# Refining an antibody against a putative gamma-glutamylcyclotransferase

The starting design is an antibody Fv, a pair of heavy and light variable domains, set against a patch of strands and loops on a putative gamma-glutamylcyclotransferase from candidate phyla bacteria. All structures and outcomes here are computed predictions, plausible but untested by experiment.

Target sequence: MRGPSGNSRPCSVAGDDLLFVYGTLMRGFRLHALLEGRATYLTEATTPGLLFDLGSYPAALKSATGKIRGEVYRLADPGLWRALDSAEGSQYHREQAGIEQASGGRVGAYVYWYVGPLDGAVPIPGGDYRAHAPVRSIHHR

Starting design: VH: EVQLQQSGAELVRAGSSVKMSCKASGYTFTYSQINWVKQRPGQGLEWIGYIQALIDYTKYNEKFKGKTTLTVDKSSSTAYMQLRSLTSEDSAVYFCARAAGLSPRRSKFYWGQGTTLTVSS VL: DIQMTQTTSSLSASLGDRVTISCRASQDISKRLNWYQQKPDGTVSLLIYYADSLQSGVPSRFSGSGSGTDYSLTISNLEQEDIATYFCQQDDSTPFTFGGGTKLEIK

Predicted structure:
Amino acid sequence: MRGPSGNSRPCSVAGDDLLFVYGTLMRGFRLHALLEGRATYLTEATTPGLLFDLGSYPAALKSATGKIRGEVYRLADPGLWRALDSAEGSQYHREQAGIEQASGGRVGAYVYWYVGPLDGAVPIPGGDYRAHAPVRSIHHR
Amino acid sequence: EVQLQQSGAELVRAGSSVKMSCKASGYTFTYSQINWVKQRPGQGLEWIGYIQALIDYTKYNEKFKGKTTLTVDKSSSTAYMQLRSLTSEDSAVYFCARAAGLSPRRSKFYWGQGTTLTVSS
Amino acid sequence: DIQMTQTTSSLSASLGDRVTISCRASQDISKRLNWYQQKPDGTVSLLIYYADSLQSGVPSRFSGSGSGTDYSLTISNLEQEDIATYFCQQDDSTPFTFGGGTKLEIK
């Protein structure tokens, strides 16, 4: 049985071409266009961590506590990593984490973890960015 | 206004270790990213690394890995930098600087007053 | 690593002058460029962040400009208190790196 599909690395059964997104890259949010045509939505998922609202975008901090809800994508274009790294900047660190898929099973996927300051940040205790701003999710699109 | 108060000057013997402090006030400490910078006499500034206080995440300049350890004490709102195996090359002024973000792509730094370290042979 | 170059290491000017200090990055840093002032007593303070945004409390005679790889700090109407060394710094990617500094002196 083959691992990730398409132009994914054949030896990447640990999800080297998988991306977990939890904020503005999700379907219906303003930065999702960066993934369109270059990545395939796979499933909803969760990963351990703490989620904060920084005003117009979220910050996920790697932690054994908490739970963050999001979406898993498979990237078809390895060059997309460079574009995403540039868009996220130095306040985010890309690292694999264990992801619990809603479709079942656990995979490794890359997450953009926030490592910058949290001035003015508002905690999102449920870890669900989509639910956090239901009335105002449009201005995140 | 953010204030960072650094510990006093140190005179230490080569081969030993030193731990200097950076106490923050005016903001919630656990929300801070505290950076450390080295300045040798007549030399430029070198970034050593940072620590994100909420999750203890550290990032080091590869040049300083093995030489330095960054830690925080959340209860006292204090960041620490330990330097080990001191040599004369470690004699410098060391600054802490708090990164503050207006957005994730734009940061600005507020500096402490510096700690002078002199390493004697 | 991103190299930051300030080709002018020292600069002499008269009170009231307009001076410009240049800084070049080895690659595009998308305006993630800060300017710092280090006074003779060693005190370091932020002047400009994100290439051209003036820090609160900094006199309006300081201004920043640039994009891509080329950036400048301008001081108009130079005053005695402006005697200092000026550093640029990129925060686009780690390791964060600084220019070598430009020492400003009054003739």

Antibody residues are labelled heavy or light, and numbering runs sequentially along each chain, without a standard antibody scheme.

The heavy chain supplies most of the interface. Heavy Tyr31, Gln33 and Gln52 form hydrogen bonds with the backbone of the target loop running from Val115 to Leu118. Heavy Leu54 and Ile55 cover target Leu61, while heavy Tyr50 and Tyr57 lie against target Val115. The third heavy loop reaches the area around target Gln91, and the light chain meets target Ser90.

## 1. Heavy Y27L + light Q55E

Heavy Tyr27 rests against target Asp119, while light Gln55 has no lasting contact with the target. Replacing both is predicted to be helpful, and this design becomes the running best.

Neither new residue engages the target. Elsewhere, heavy Gln33 gains a hydrogen bond to target Gln91, and heavy Leu102 settles against target Leu54 and Leu118. The benefit may be indirect, and it cannot be assigned to either replacement alone.

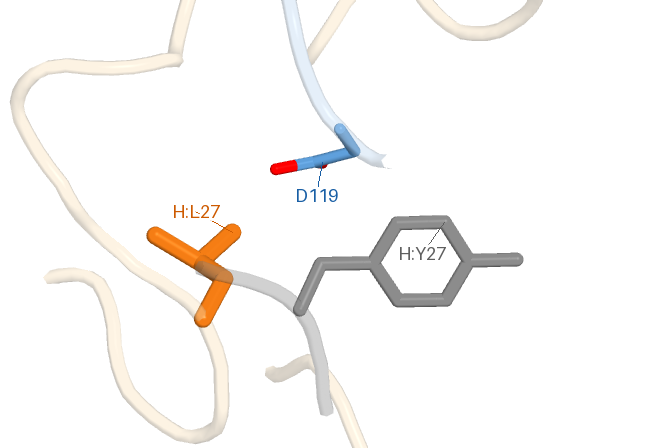
Heavy Y27L beside target Asp119, with the old side chain in gray, the new one in orange and the target in blue. Only one of the repeated predictions is pictured each time, with dashes for its possible hydrogen bonds; the text follows the consensus of the predictions, so the two can differ.

## 2. Heavy Y31V + light D92L

Heavy Tyr31 lies against target Phe52 and Leu118, and its backbone bonds to that of Leu118. Light Asp92 only grazes target Ser90. This design is expected to be a much weaker binder than the running best.

The antibody can no longer be placed reliably. Valine may be too short to cover the hydrophobic surface under the tyrosine ring, though the light replacement could also contribute.

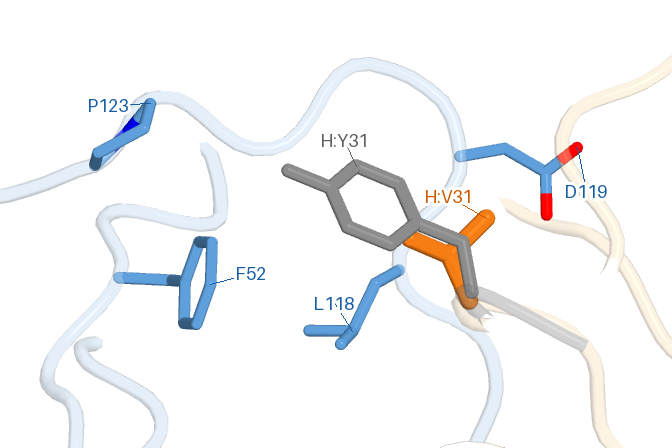
Heavy Y31V with target Phe52, Leu118, Asp119 and Pro123.

## 3. Heavy Y31W + light S93Y

Here heavy Tyr31, over target Phe52 and Leu118, becomes a larger aromatic, and light Ser93, at the edge of target Ser90, becomes tyrosine. The combination is computed to be unfavorable.

Tryptophan keeps the old contacts and adds target Pro123, while light Tyr93 forms a hydrogen bond with target Ser86. These contacts do not explain the decline, but they show that touching more of the target need not improve a design.

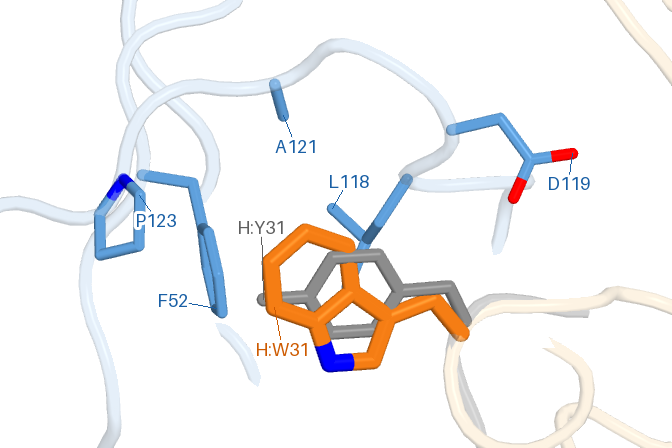
Heavy Y31W among target Phe52, Leu118, Ala121 and Pro123.

## 4. Heavy I55L + heavy G101K

Heavy Ile55 sits against target Leu61, and heavy Gly101 brushes target Tyr114 and Pro117. Changing the two together is expected to hurt.

The new leucine adds target Val115, and the lysine reaches target Leu54 and Pro117. Other contacts disappear: heavy Tyr31 leaves target Phe52, heavy Leu54 leaves target Leu61, and heavy Leu102 leaves target Leu54. One reading is that the new side chains displace their neighbors.

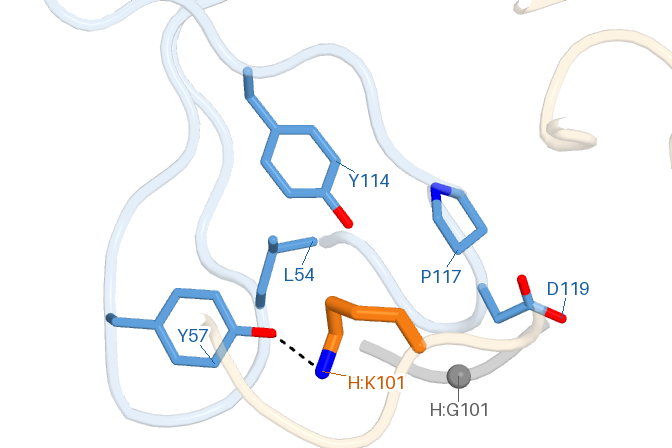
Heavy G101K with target Leu54, Tyr114 and Pro117.

## 5. Heavy Q52L + heavy L102A

Heavy Gln52 touches target Val115 and forms a hydrogen bond with the backbone of target Gly116. Heavy Leu102 nestles among target Leu54, Leu118, Gly120 and Ala121. These replacements are predicted to be harmful.

Heavy Leu52 still meets Val115 but cannot make the hydrogen bond, and the alanine falls out of contact. The antibody shifts, gaining a salt bridge from heavy Arg105 to target Glu88 while losing hydrogen bonds to target Gln91. The glutamine's amide may help hold the alignment, although this pair does not isolate it.

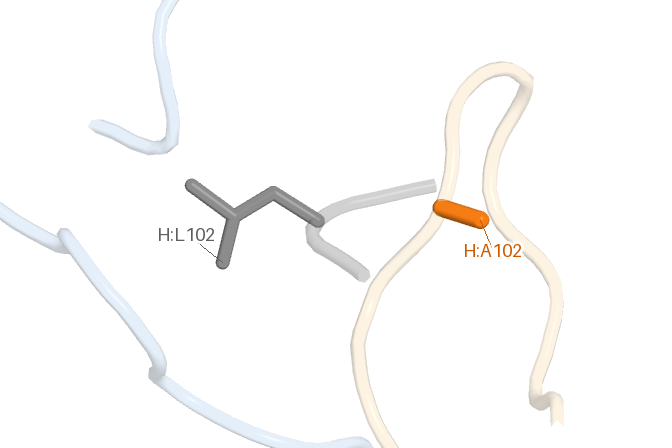
Heavy L102A with the two designs superimposed and no target residue near enough to draw.

## 6. Heavy A100Y

Heavy Ala100 makes only glancing contact with target Pro117. A tyrosine here is predicted to be harmless but brings no gain, so the running best stays.

The large ring meets Pro117 just as lightly, which suggests that its bulk lies outside the interface.

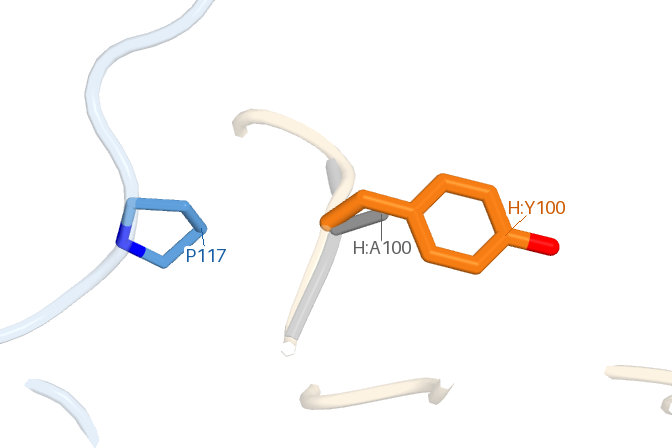
Heavy A100Y next to target Pro117.

## 7. Heavy L102K

Lysine replaces heavy Leu102, which contacts target Leu54, Leu118, Gly120 and Ala121. The change is computed to be neutral and is not kept.

The lysine merely skims target Leu54, so the leucine's broad contact seems less important than it looks. That points tentatively to heavy Q52L as the costly part of design 5.

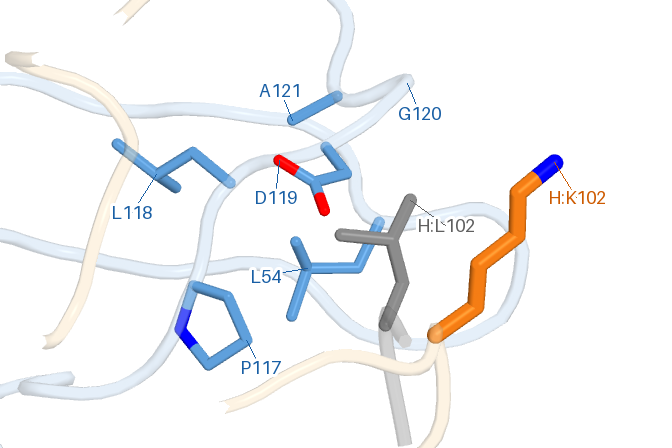
Heavy L102K with target Leu54, Leu118, Gly120 and Ala121.

## 8. Heavy L54M + light S93R

In the running best, heavy Leu54 touches only target Leu61, and light Ser93 grazes target Ser90. The new design is expected to be a stronger binder, and both replacements are carried forward.

Methionine spans target Phe52, Leu61 and Leu118, while the arginine stays at the margin of Ser90. A longer, flexible, nonpolar side chain plausibly fits this hydrophobic patch better than branched leucine, though the arginine may share the credit.

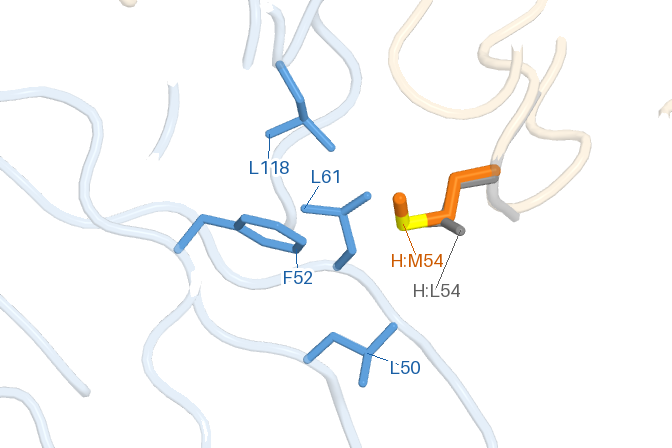
Heavy L54M with target Leu50, Phe52, Leu61 and Leu118.

## 9. Heavy Y31F + light R93L

This design removes the hydroxyl from heavy Tyr31, which covers target Phe52 and Leu118, and the charge from light Arg93, which brushes target Ser90. The pair is expected to hurt.

Phenylalanine keeps the contact and backbone bond with Leu118 but loses Phe52, and the leucine remains peripheral. The hydroxyl may help the ring cover the patch, or the arginine may matter in a way its contacts do not show.

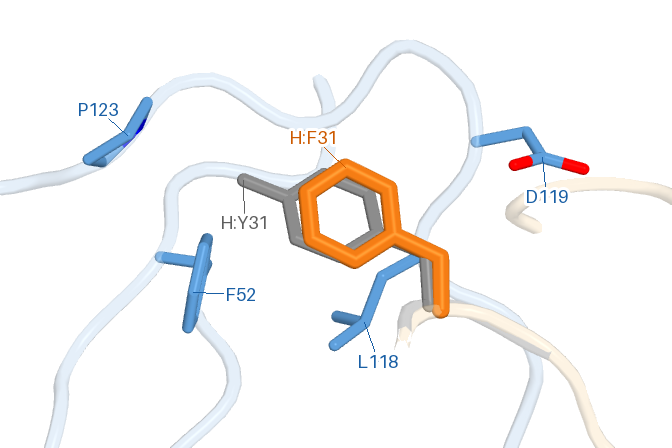
Heavy Y31F near target Phe52, Leu118, Asp119 and Pro123.

## 10. Heavy Y31T

Heavy Tyr31 now changes alone, giving up its ring over target Phe52 and Leu118 for a small polar side chain. The result is computed to be strongly unfavorable.

Threonine keeps the contact and backbone bond with Leu118 and adds a hydrogen bond to target Asp119, but it misses Phe52. Heavy Gln33 and Leu102 also lose contacts. The backbone bond is apparently not enough, and the position seems to need aromatic coverage too.

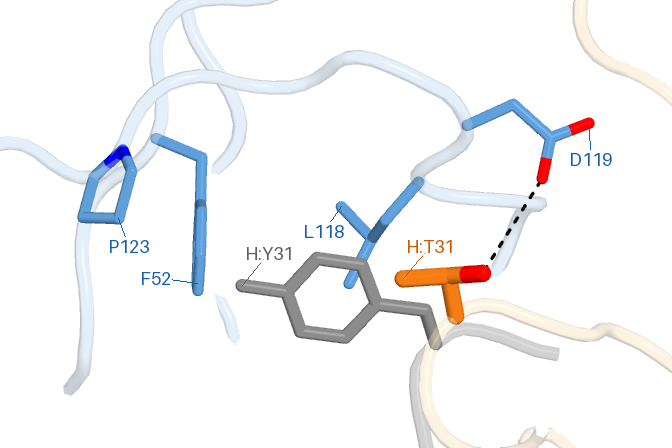
Heavy Y31T alongside target Phe52, Leu118, Asp119 and Pro123.

## 11. Heavy Q52F + heavy L102A

Phenylalanine replaces heavy Gln52, the hydrogen-bond partner of target Gly116. Alanine replaces heavy Leu102, which lies along target Leu54 and Leu118 through Ala121. Together they are predicted to be very harmful.

No dependable arrangement of the complex emerges. Design 5 carries the same alanine with a smaller setback, hinting that a rigid ring at heavy position 52 adds crowding to the loss of the hydrogen bond.

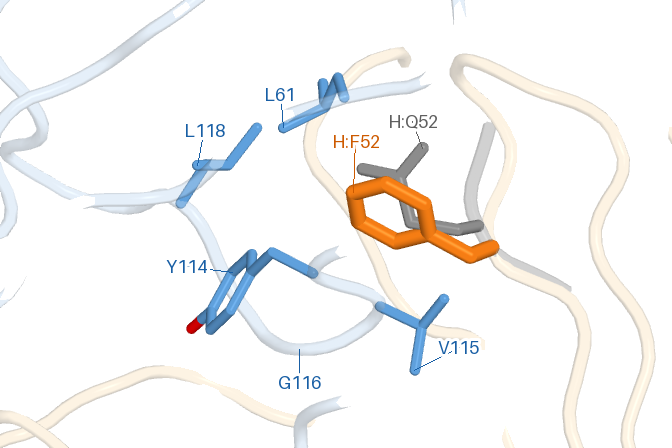
Heavy Q52F with target Leu61, Val115, Gly116 and Leu118.

## 12. Heavy Q52Y + heavy R106Q

Heavy Gln52, against target Val115 and Gly116, becomes tyrosine. Heavy Arg106, whose backbone bonds to target Gln91, becomes glutamine. A far weaker binder is expected.

Its position on the target is too uncertain to read contacts from. Tyrosine can donate a hydrogen bond, but probably not from where the amide sits. The lost arginine may also play a part.

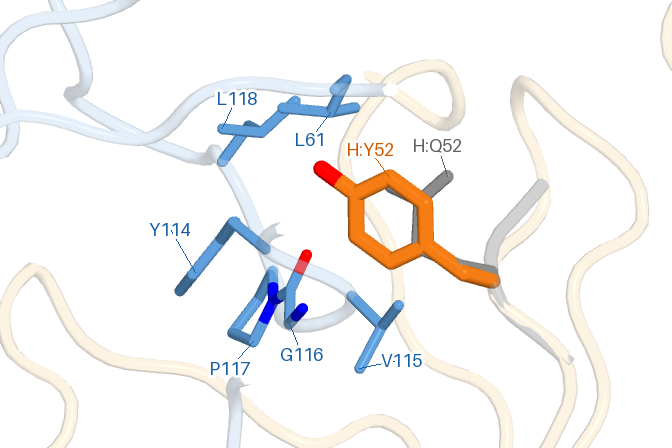
Heavy Q52Y, overlaid on the earlier design, with target Tyr114, Val115 and Gly116.

## 13. Heavy R105K

Heavy Arg105 donates a hydrogen bond to the backbone of target Ser86. Swapping it for lysine is expected to make little difference, and arginine is retained.

Lysine keeps the positive charge and leans on target Ala87 instead, so that particular hydrogen bond appears dispensable.

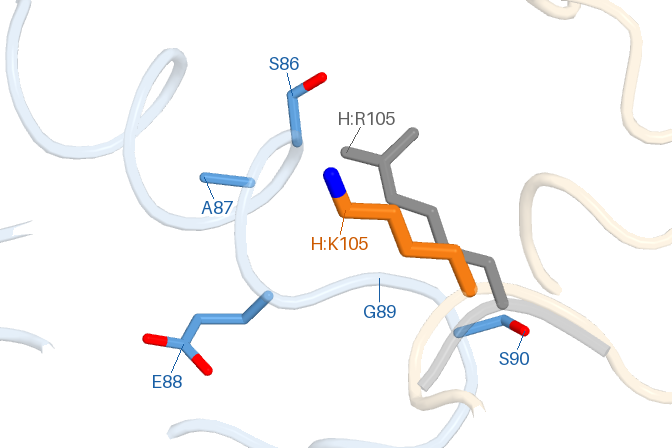
Heavy R105K beside the target stretch from Ser86 to Ser90.

## 14. Heavy Q33S + heavy Y57S

Heavy Gln33 bonds to target Gln91 and the backbone of target Val115, and touches Gly116. Heavy Tyr57 bonds to target His93 and lies against both His93 and Val115. Shrinking both to serine is computed to be highly unfavorable.

The antibody has no convincing placement. Serine is polar but probably too short to reach the same partners, and either loss could be responsible.

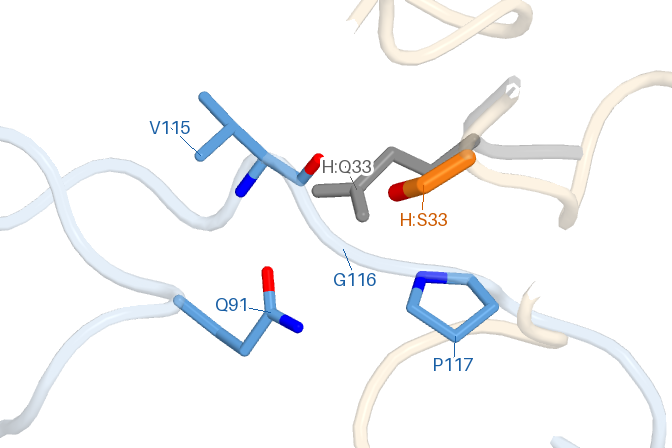
Heavy Q33S, overlaid on the earlier design, with target Gln91, Val115, Gly116 and Pro117.

## 15. Heavy Y57V + heavy G101A

Valine takes the place of heavy Tyr57 at target His93 and Val115, while heavy Gly101, just within reach of target Tyr114 and Pro117, gains a methyl group. This is expected to hurt badly.

Again the complex cannot be modelled with confidence. Designs 14 and 15 both lose heavy Tyr57, suggesting that its ring and hydroxyl matter. However, both designs that replace heavy Gly101 also decline, so the glycine's small size or flexibility may count as well.

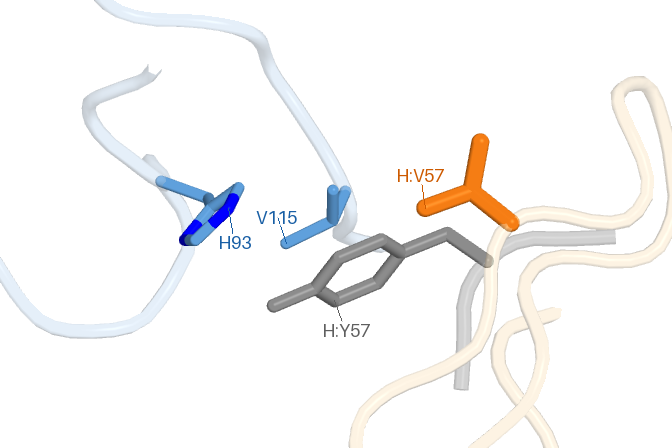
Heavy Y57V with target His93 and Val115.

## 16. Light D91K

Light Asp91 has only faint contact with target Ser90 in the running best. Reversing its charge is predicted to be helpful, and this design takes over as the running best.

The backbone of light Lys91 bonds to Ser90, as the aspartate's does in the starting design. Meanwhile, heavy Gln33 loses its bond to target Gln91, and heavy Pro104 leaves target Tyr57 and Tyr92. The gain belongs to this replacement, but the contacts do not fully explain it. A change in local charge or loop position may be involved.

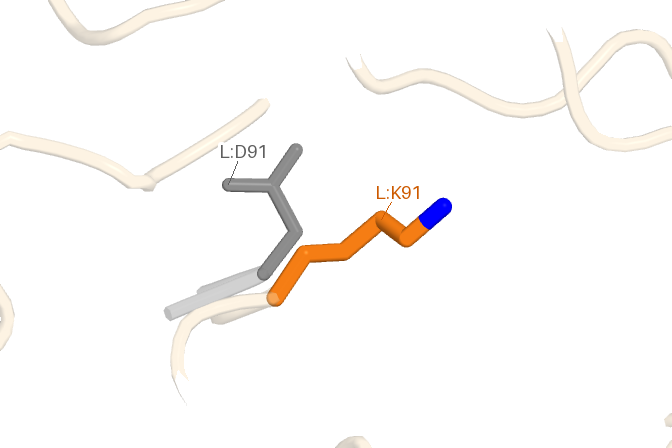
Light D91K, with no target residue close enough to show.

## 17. Heavy A100L

Leucine replaces heavy Ala100, at the fringe of target Pro117. The replacement is computed to be neither favorable nor unfavorable, so alanine stays.

Leucine reaches target Asp119, but a nonpolar side chain probably gains little from a charged neighbor. As in design 6, this position seems indifferent to extra bulk.

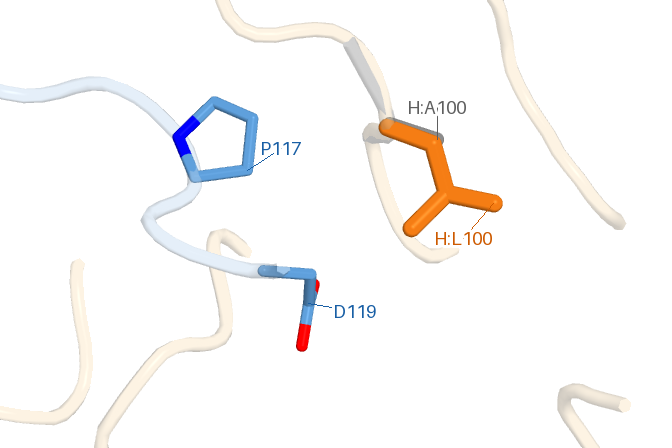
Heavy A100L with target Pro117 and Asp119.

## What this target wants from a binder

The best design overall is design 16, which carries heavy Y27L + L54M and light Q55E + D91K + S93R. It is expected to be a much stronger binder than the start, and its interface is predicted with confidence.

Final design: VH: EVQLQQSGAELVRAGSSVKMSCKASGLTFTYSQINWVKQRPGQGLEWIGYIQAMIDYTKYNEKFKGKTTLTVDKSSSTAYMQLRSLTSEDSAVYFCARAAGLSPRRSKFYWGQGTTLTVSS VL: DIQMTQTTSSLSASLGDRVTISCRASQDISKRLNWYQQKPDGTVSLLIYYADSLESGVPSRFSGSGSGTDYSLTISNLEQEDIATYFCQQKDRTPFTFGGGTKLEIK

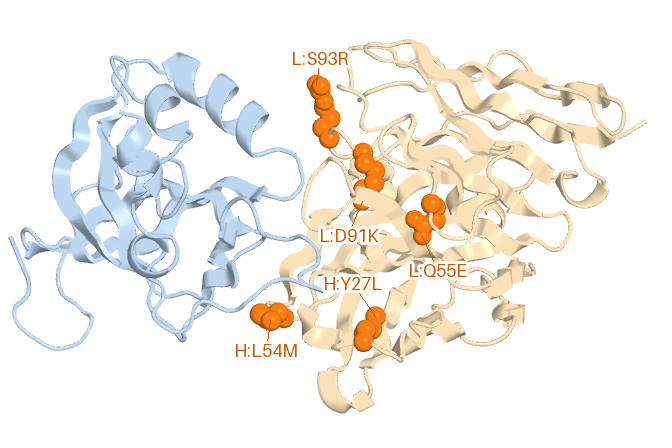
The whole final complex, with the target in pale blue, the antibody in pale orange and side chains that differ from the start as orange spheres.

The predictions favor a binder that forms hydrogen bonds with the backbone of the target's Val115 to Leu118 loop and covers the hydrophobic surface beside it. Glutamines at heavy positions 33 and 52 supply amides for that backbone. Heavy Tyr31 covers target Phe52 and Leu118, and heavy Tyr57 engages target His93 and Val115. Of these, only Tyr31 is tested alone, so its case is the firmest.

Lysine is preferred to aspartate at light position 91. A flexible methionine at heavy position 54 appears to suit the patch around target Leu61, though its benefit cannot be separated from that of light Arg93. Heavy Leu27 and light Glu55 are likewise favored as a pair. Heavy positions 100, 102 and 105 tolerate the single replacements tried, without gain.

The predictions argue most clearly against a small residue at heavy position 31. Paired replacements also warn against leucine or aromatic rings at heavy position 52, shorter side chains at heavy positions 33 and 57, and giving up heavy Gly101.